Engineer: The target is the cell division protein ZapC from Idiomarina loihiensis: MESESHWLWLFNTESGKLSVKLSDTDVFDTPYKPSQLVNIHFNEQMMDIEDATTFQIVSETLEAYPADKMPCAPQNAALNATAWCRFGRPQMPQSWHFQKSDISEWPLERRLCELNSGFDQGLFLILDTDDEFATCLLLSEGMQLSAIKSLRQYHVIKVTLNRLLPATVDLALSAQSNWGQQLA

The starting binder is an antibody Fv: VH: QIQLVQSGSELKKPGASVKVSCKASGYTFTDYYMQWVRQAPGQGLEWIGWISPKTGKPAYAEDFKGRFVFSLDTSVSTAYLQISSLKAEDTAVYFCARSGRWLFGKYAMDYWGQGTTVTVSS VL: DIQMTQSPSFLSASVGDRVTITCRASQQISQFLAWYQQKPGQPPKLLIYAASSLQSGVPDRFSGSGSGTDYTLTISSLQAEDVAVYYCQQYYSFPLTFGGGTKVEIK

Computed backbone of the complex, before any changes:
């Protein structure tokens, strides 16, 4: 996509949310309000090379999966992931919403996971991991966390690694190869 | 500004131990993984592993599990590599290097120490 | 383990020449690739990360490109100070692995 070099960060005056001007006629709204963001003291700001790189990597990662297995367009997820990587406020862990798993380590190359609240199970893009935590962006259209609380699509949550589940789309690939066993 | 300063060269006999230090400055030590890489004479680069300064948890490449031990002293922003039961094939320059912090550059090594030459000979 | 194959292993070029170094991964690495420069007697220096992102302080005559398994480092106009060994490195999966290096010399 040639137009990444012309894309601009701005705030939509109607919605108040962080947005991307893709062209004179196309504006993409993220779900993120200023209270969720940092380093946002600008009117309009050009995307830099790191933004374009993030967009490309996330797009390529998600495009590797069959379209009928993904709950979102890869470009939309990539724009929201790029926005959060650039401007997202550091998260406190919120693992208590999710059921524990047996996992204590996560393969670096596994970029998707699922989380199970006991009410719902959602598909997430992993934006970052370390030896304790994963920062996860919801790809599913929404996810009930409790009787009264839900997580909206593209919102970000941080959890300990022992909440991560293998994504269903990756389990199909693991059954056809030894992919999931190479790191054990 | 950002700087990794390693301890001086070491000459050792087979079977001895060595401890290489890597003192960091100019950044928050606990925010970035510390990598260790070696380079045998006239050869390329070989990844040994990393250690998390936040948790102390190390990870080692398979060929380096056992004799190679990473440790830290966060009070002085220093990482250590200890090699026990030295062999002639351990002769190399040993580098510490900081991982990047940006998600898609996280394991690229953006700042390197000057290297510590360890020579193992009879 | 992901093997990184660099080519050429050696090249000699004149000041001002365009230099291209290639790096092939044994499997998809999805742009999780870095390029390093190592001058004689010095540690490696990061040039490029994420396949195409230029590290701060690196001259813009250096550029990176590629996708999937095939990646390229380009020096648009070789300078005398660019004499070094160049390494690619993947960080798509552990263990982290390097290419064998490309030694660049001036004719």
């Amino acid at each position: 996509m040639e137009s990444e070099s012309h894309w601009l960060w701005l705030f939509n005056t109607e919605s108040g949310k962080l947005s991307v001007k893709l062209s004179d006629t196309d504006v993409f709204d993220t779900p993120y309000k200023p209270s969720q963001l940092v380093n946002i003291h600008f009117n309009e700001q050009m995307m830099d090379i790191e933004d374009a790189t993030t967009f490309q990597i996330v797009s390529e990662t998600l495009e590797a999966y069959p379209a009928d297995k993904m709950p979102c367009a890869p470009q939309n997820a990539a724009l929201n992931a790029t926005a959060w990587c650039r401007f997202g406020r550091p998260q406190m862990p919120q693992s208590w919403h999710f059921q524990k798993s047996d996992i204590s380590e996560w393969p670096l190359e596994r970029r998707l996971c699922e989380l199970n609240s006991g009410f719902d199970q959602g598909l997430f893009l992993i934006l970052d991991t370390d030896d304790e935590f994963a920062t996860c962006l919801l790809l599913s259209e929404g996810m009930q966390l409790s009787a009264i609380k839900s997580l909206r699509q593209y919102h970000v949550i941080k959890v300990t690694l022992n909440r991560l589940l293998p994504a269903t789309v990756d389990l199909a690939l693991s059954a056809q190869s030894n992919w999931g066993q190479q790191l054990a | 500004q950002i700087q990794l300063v390693q301890s001086g060269s070491e000459l050792k006999k087979p079977g001895a131990s060595v401890k290489v230090s890597c003192k960091a400055s100019g950044y928050t030590f606990t925010d970035y993984y510390m990598q260790w890489v070696r380079q045998a004479p006239g050869q390329g680069l070989e990844w040994i592993g990393w250690i998390s300064p936040k948790t102390g948890k190390p990870a080692y490449a398979e060929d380096f599990k056992g004799r190679f031990v990473f440790s830290l002293d966060t009070s002085v922003s220093t990482a250590y590599l200890q090699i026990s039961s030295l062999k002639a094939e351990d002769t190399a320059v040993y580098f510490c290097a900081r991982s990047g912090r940006w998600l898609f550059g996280k394991y690229a090594m953006d700042y390197w120490g000057q290297g510590t030459t360890v020579t193992v000979s009879s | 383990d992901i093997q990184m194959t660099q080519s050429p292993s050696f090249l000699s070029a004149s000041v001002g020449d365009r230099v291209t170094i290639t790096c092939r991964a044994s499997q998809q690495i999805s742009q999780f690739l870095a390029w390093y420069q190592q001058k004689p007697g010095q540690p490696p220096k990061l040039l490029i990360y994420a396949a195409s992102s230029l590290q701060s302080g690196v001259p813009d005559r250096f550029s990176g490109s590629g996708s999937g398994t095939d990646y390229t480092l380009t020096i648009s106009s070789l300078q005398a100070e660019d004499v070094a060994v160049y390494y690619c490195q993947q960080y798509y999966s552990f263990p982290l692995t390097f290419g064998g290096g490309t030694k660049v010399e001036i004719k």

Where do they meet?

Analyst: With each chain numbered sequentially, heavy W102 and F104 and light Q31, F32, Y49 and S53 cover a helical stretch of ZapC from E50 to E60. The heavy chain also grips the acidic target segment L127 to E132, while light CDR3 rests on target loop residues L108 and E109. All structures, gains, losses and neutral effects here are computed estimates rather than measurements.

Engineer: The first trial pairs heavy T55D with light Y91S. Heavy T55 hydrogen-bonds to target D131 and lies against D131 and E132; light Y91 grazes target L108. What happens to affinity?

Analyst: Predicted affinity falls, so the start remains the current lead. No reliable pose emerges. Aspartate beside two target carboxylates could be repelled, though either mutation may be responsible.

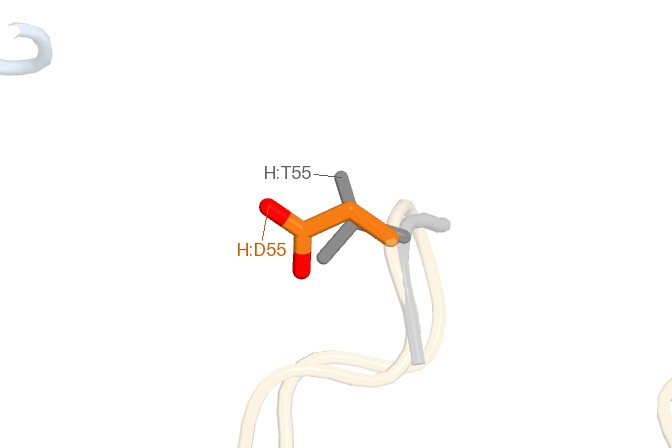
Heavy T55D is shown with the old binder overlaid on the new pose, old side chain gray and new orange, while target residues, elsewhere blue, are too distant to appear. Throughout, dashed lines are the polar contacts of just the one model drawn; some don't hold up in repeat predictions, and the text doesn't count them.

Engineer: Light F32 sits against target I57 and R111, and light F94 against target L108. Is light F32W/F94V likely to strengthen binding?

Analyst: No, the prediction is weaker binding, with uncertain placement. Tryptophan might crowd its site, or valine might fall short of L108.

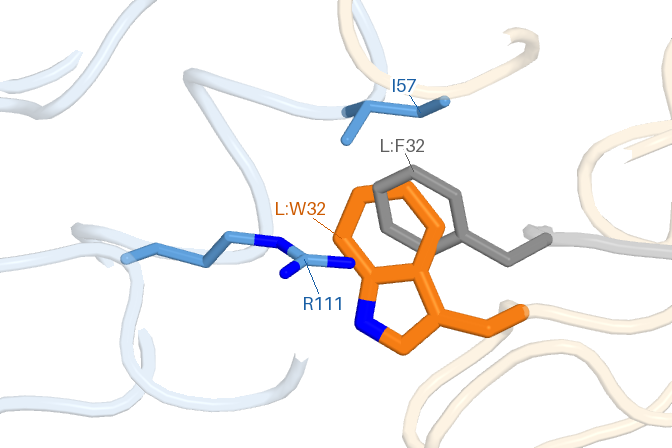
Light F32W is shown with target I57 and R111.

Engineer: Next come heavy Y33N and light F32E. Heavy Y33 touches target D130 and hydrogen-bonds to D131; light F32 meets target I57 and R111. True or false: binding changes very little.

Analyst: False; modelled binding deteriorates, and no dependable pose results. Losing either aromatic ring could cost packing.

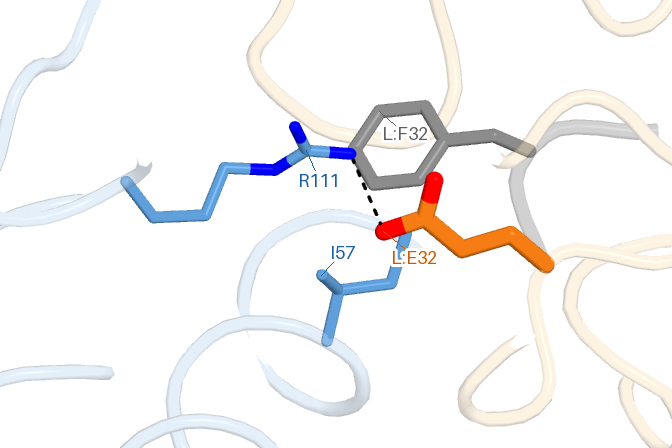
Light F32E is shown beside target I57 and R111.

Engineer: Heavy A59 has no lasting target contact, and light F32 still leans on target I57 and R111. Does a variant with heavy A59K and light F32Y hold on more tightly?

Analyst: Seemingly yes, by prediction, and it becomes the current lead. Light Y32 keeps the packing and adds a hydrogen bond to target R111, while heavy K59 finds no steady partner. The pose shifts, and heavy Y33 loses its hold on target D130 and D131. The added hydroxyl plausibly helps, but neither mutation is tested alone.

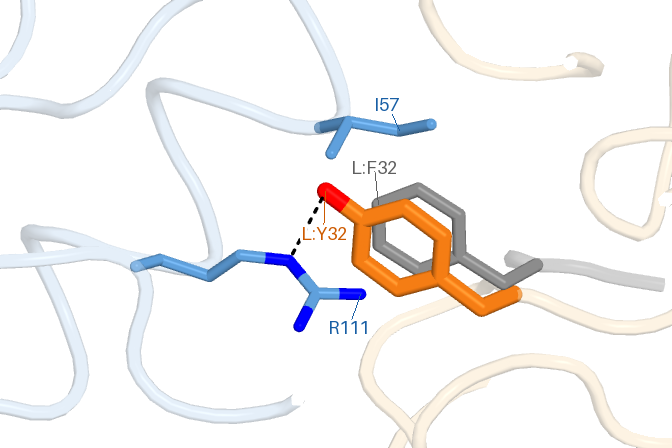
Light F32Y is shown with target I57 and R111.

Engineer: Describe the change in predicted affinity from light F94M, which replaces the ring lying on target L108.

Analyst: Predicted affinity falls sharply, leaving no trustworthy pose. Together with the earlier valine variant, this suggests the position prefers a flat aromatic side chain to other hydrophobic ones.

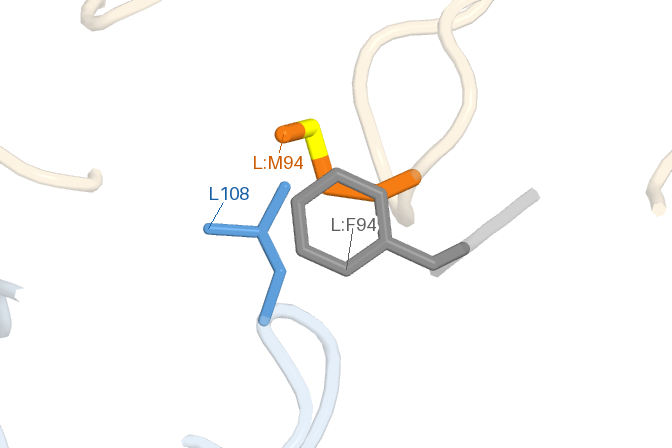
Light F94M is shown with target L108.

Engineer: Light Y92 rests against target E109, and its backbone hydrogen-bonds to target R111. What happens to affinity with light Y92M?

Analyst: Computed affinity drops steeply, and the placement is unresolved. Flexible methionine may be a poor substitute for a rigid ring.

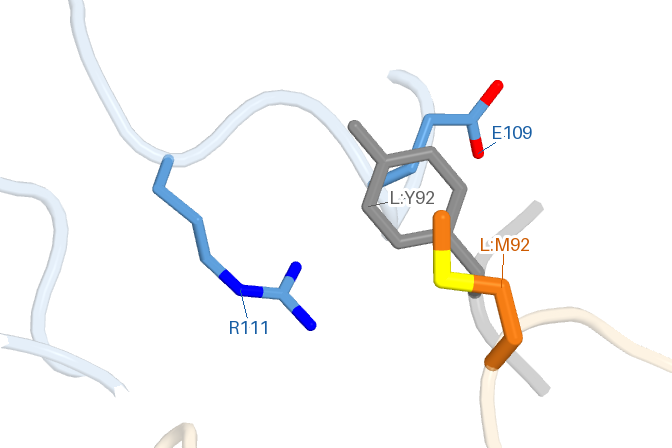
Light Y92M is shown with target E109 and R111.

Engineer: Is light Y92F, at that same contact with target E109 and R111, likely to strengthen binding?

Analyst: No, it is predicted to be about neutral, so the current lead keeps tyrosine. Phenylalanine preserves both interactions, while heavy Y32 gains contact with target E50 and heavy R101 with target C85. The ring appears to matter more than its hydroxyl.

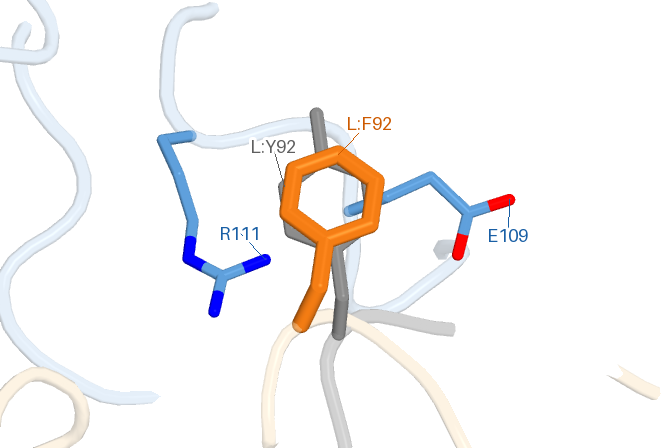
Light Y92F is shown beside target E109 and R111.

Engineer: Light S93 also touches target E109. True or false: compared with the current lead, light S93E changes binding very little.

Analyst: False; predicted binding deteriorates greatly, with no credible pose. A larger, negative side chain next to E109 probably brings repulsion, crowding or both.

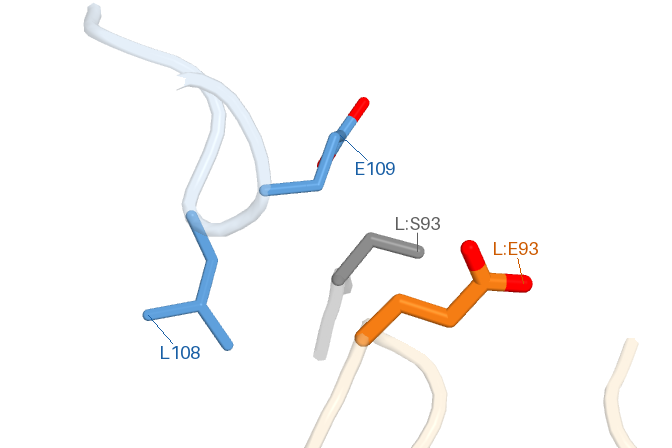
Light S93E is shown with target L108 and E109.

Engineer: In the current lead, heavy Y33 only brushes target D130. Does the heavy Y33F variant hold on more tightly?

Analyst: Seemingly not; its modelled grip loosens greatly, and no pose is settled. That faint contact does not explain the loss. The hydrogen bonds to target D131 in the starting design hint that the hydroxyl still matters.

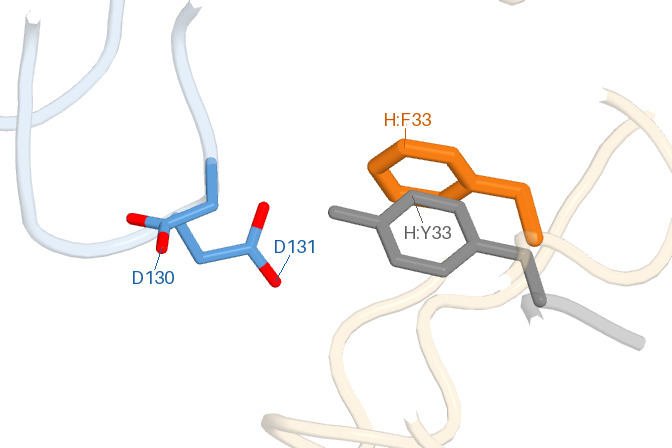
Heavy Y33F is shown with target D130 and D131.

Engineer: Light Q31 hydrogen-bonds to target Q56 and lies against E60. Describe the change in predicted affinity from light Q31R.

Analyst: Predicted affinity rises, making this the current lead. Arginine keeps both contacts, and heavy K54 gains a salt bridge to target D130. A positive charge near E60 likely suits this acidic surface.

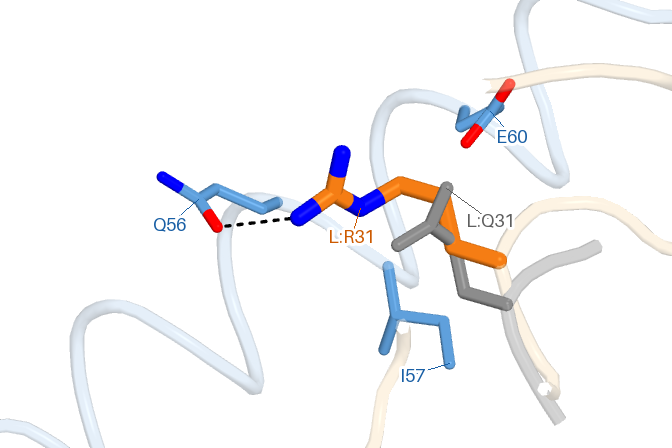
Light Q31R is shown with target Q56, I57 and E60.

Engineer: Light Q28 skims target A64, and light S53 hydrogen-bonds to target T53. What happens to affinity with light Q28D/S53P?

Analyst: Computed affinity rises substantially, and both mutations join the current lead. Light D28 has no stable contact, whereas light P53 nestles against target I49, E50 and T53. Heavy R101 gains a salt bridge to target E50, and heavy Y33 bonds to the backbone of target D131. Heavy F104 trades target V58 and L127 for C85, and the heavy K54 bridge disappears. Proline's compact ring may fit the helix face well, though its share cannot be separated from the aspartate's.

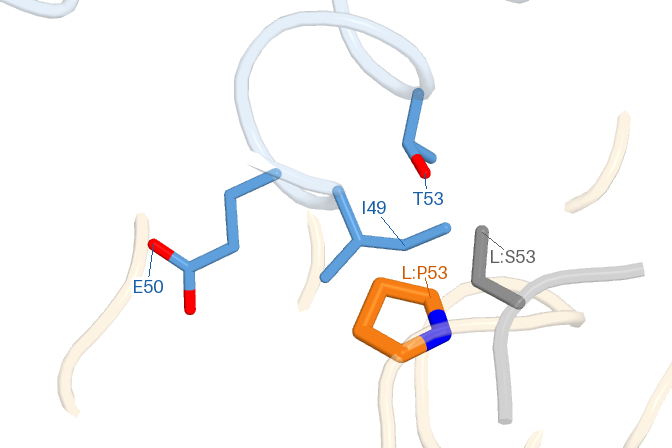
Light S53P is shown with target I49, E50 and T53.

Engineer: Heavy F104 now presses on target T54, I57 and C85. Is heavy F104S likely to strengthen binding?

Analyst: No, binding is expected to be far weaker. The binder adopts a different pose, with the serine's backbone hydrogen-bonding to target D128. The phenyl ring is probably a hydrophobic anchor that a small polar residue cannot replace.

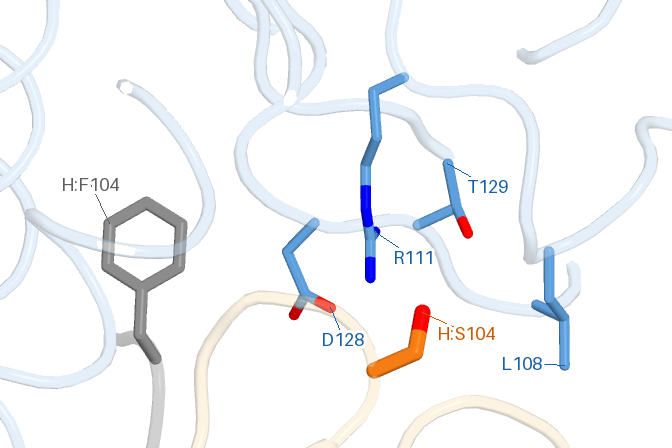
Heavy F104S is shown with target L108, R111, D128 and T129, the old binder overlaid on the new pose.

Engineer: Light S52 just reaches target I49, and light S93 contacts target E109. True or false: light S52Q/S93V changes binding very little.

Analyst: False; modelled binding deteriorates severely. Light Q52 only grazes target M1, I49, T53 and Q56, and light V93 still meets E109. The heavy chain gains contacts at target D130 and D131 but loses others at E50, T53 and L127. Extra bulk at either serine may nudge heavy CDR3 out of place.

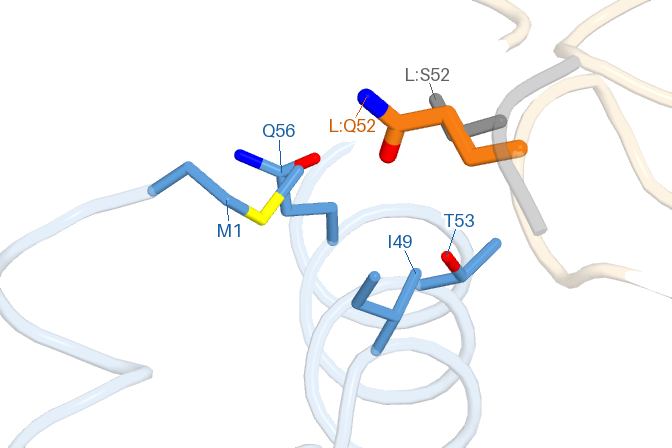
Light S52Q is shown with target M1, I49, T53 and Q56.

Engineer: Light D28 lacks a steady partner, while light Y32 lies on target I57 and R111 and hydrogen-bonds to the latter. Does light D28L/Y32E hold on more tightly?

Analyst: Seemingly not; its predicted grip loosens. Light E32 forms a salt bridge with R111 but gives up the ring's packing. Light L28 brushes target Q182, which light Q27 now bonds to, while heavy F104 loses target C85 and light P53 loses target T53. Charge pairing may not repay the lost packing, although the leucine could also contribute.

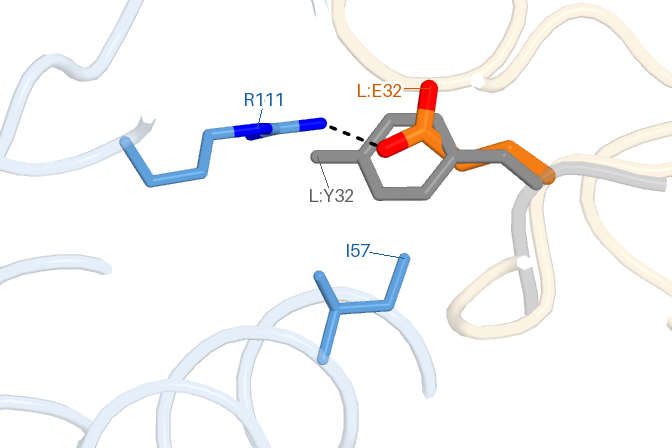
Light Y32E is shown with target I57 and R111.

Engineer: Which design ranks highest overall?

Analyst: The one carrying heavy A59K and light Q28D/Q31R/F32Y/S53P, predicted to bind far better than the start: VH: QIQLVQSGSELKKPGASVKVSCKASGYTFTDYYMQWVRQAPGQGLEWIGWISPKTGKPKYAEDFKGRFVFSLDTSVSTAYLQISSLKAEDTAVYFCARSGRWLFGKYAMDYWGQGTTVTVSS VL: DIQMTQSPSFLSASVGDRVTITCRASQDISRYLAWYQQKPGQPPKLLIYAASPLQSGVPDRFSGSGSGTDYTLTISSLQAEDVAVYYCQQYYSFPLTFGGGTKVEIK

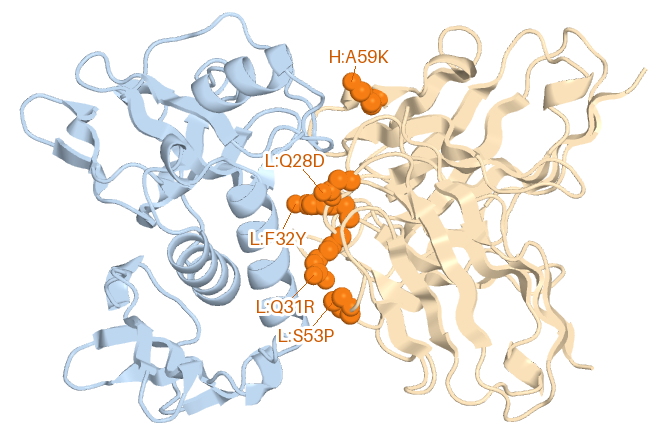
The final complex is shown with the target pale blue, the binder pale orange and side chains that differ from the start as orange spheres.

Engineer: What does this target want from a binder?

Analyst: The predictions favor rings against the target helix: heavy W102 and F104, and light Y32 and P53, though those last two each arrive with a second mutation. They also favor positive partners for the target's acids. In the final model, light R31 pairs with target E60, and heavy K59, R101 and K106 with target E105, E50 and D128, respectively. Heavy Y33, S52 and T55 supply hydrogen bonds to target D131.

In light CDR3, they favor aromatics at 92 and 94 and a small serine at 93, even though light F94 is not among the final model's main contacts. They disfavor removing interface rings, dropping the heavy Y33 hydroxyl, and placing acids beside target E109 or, less certainly, D131.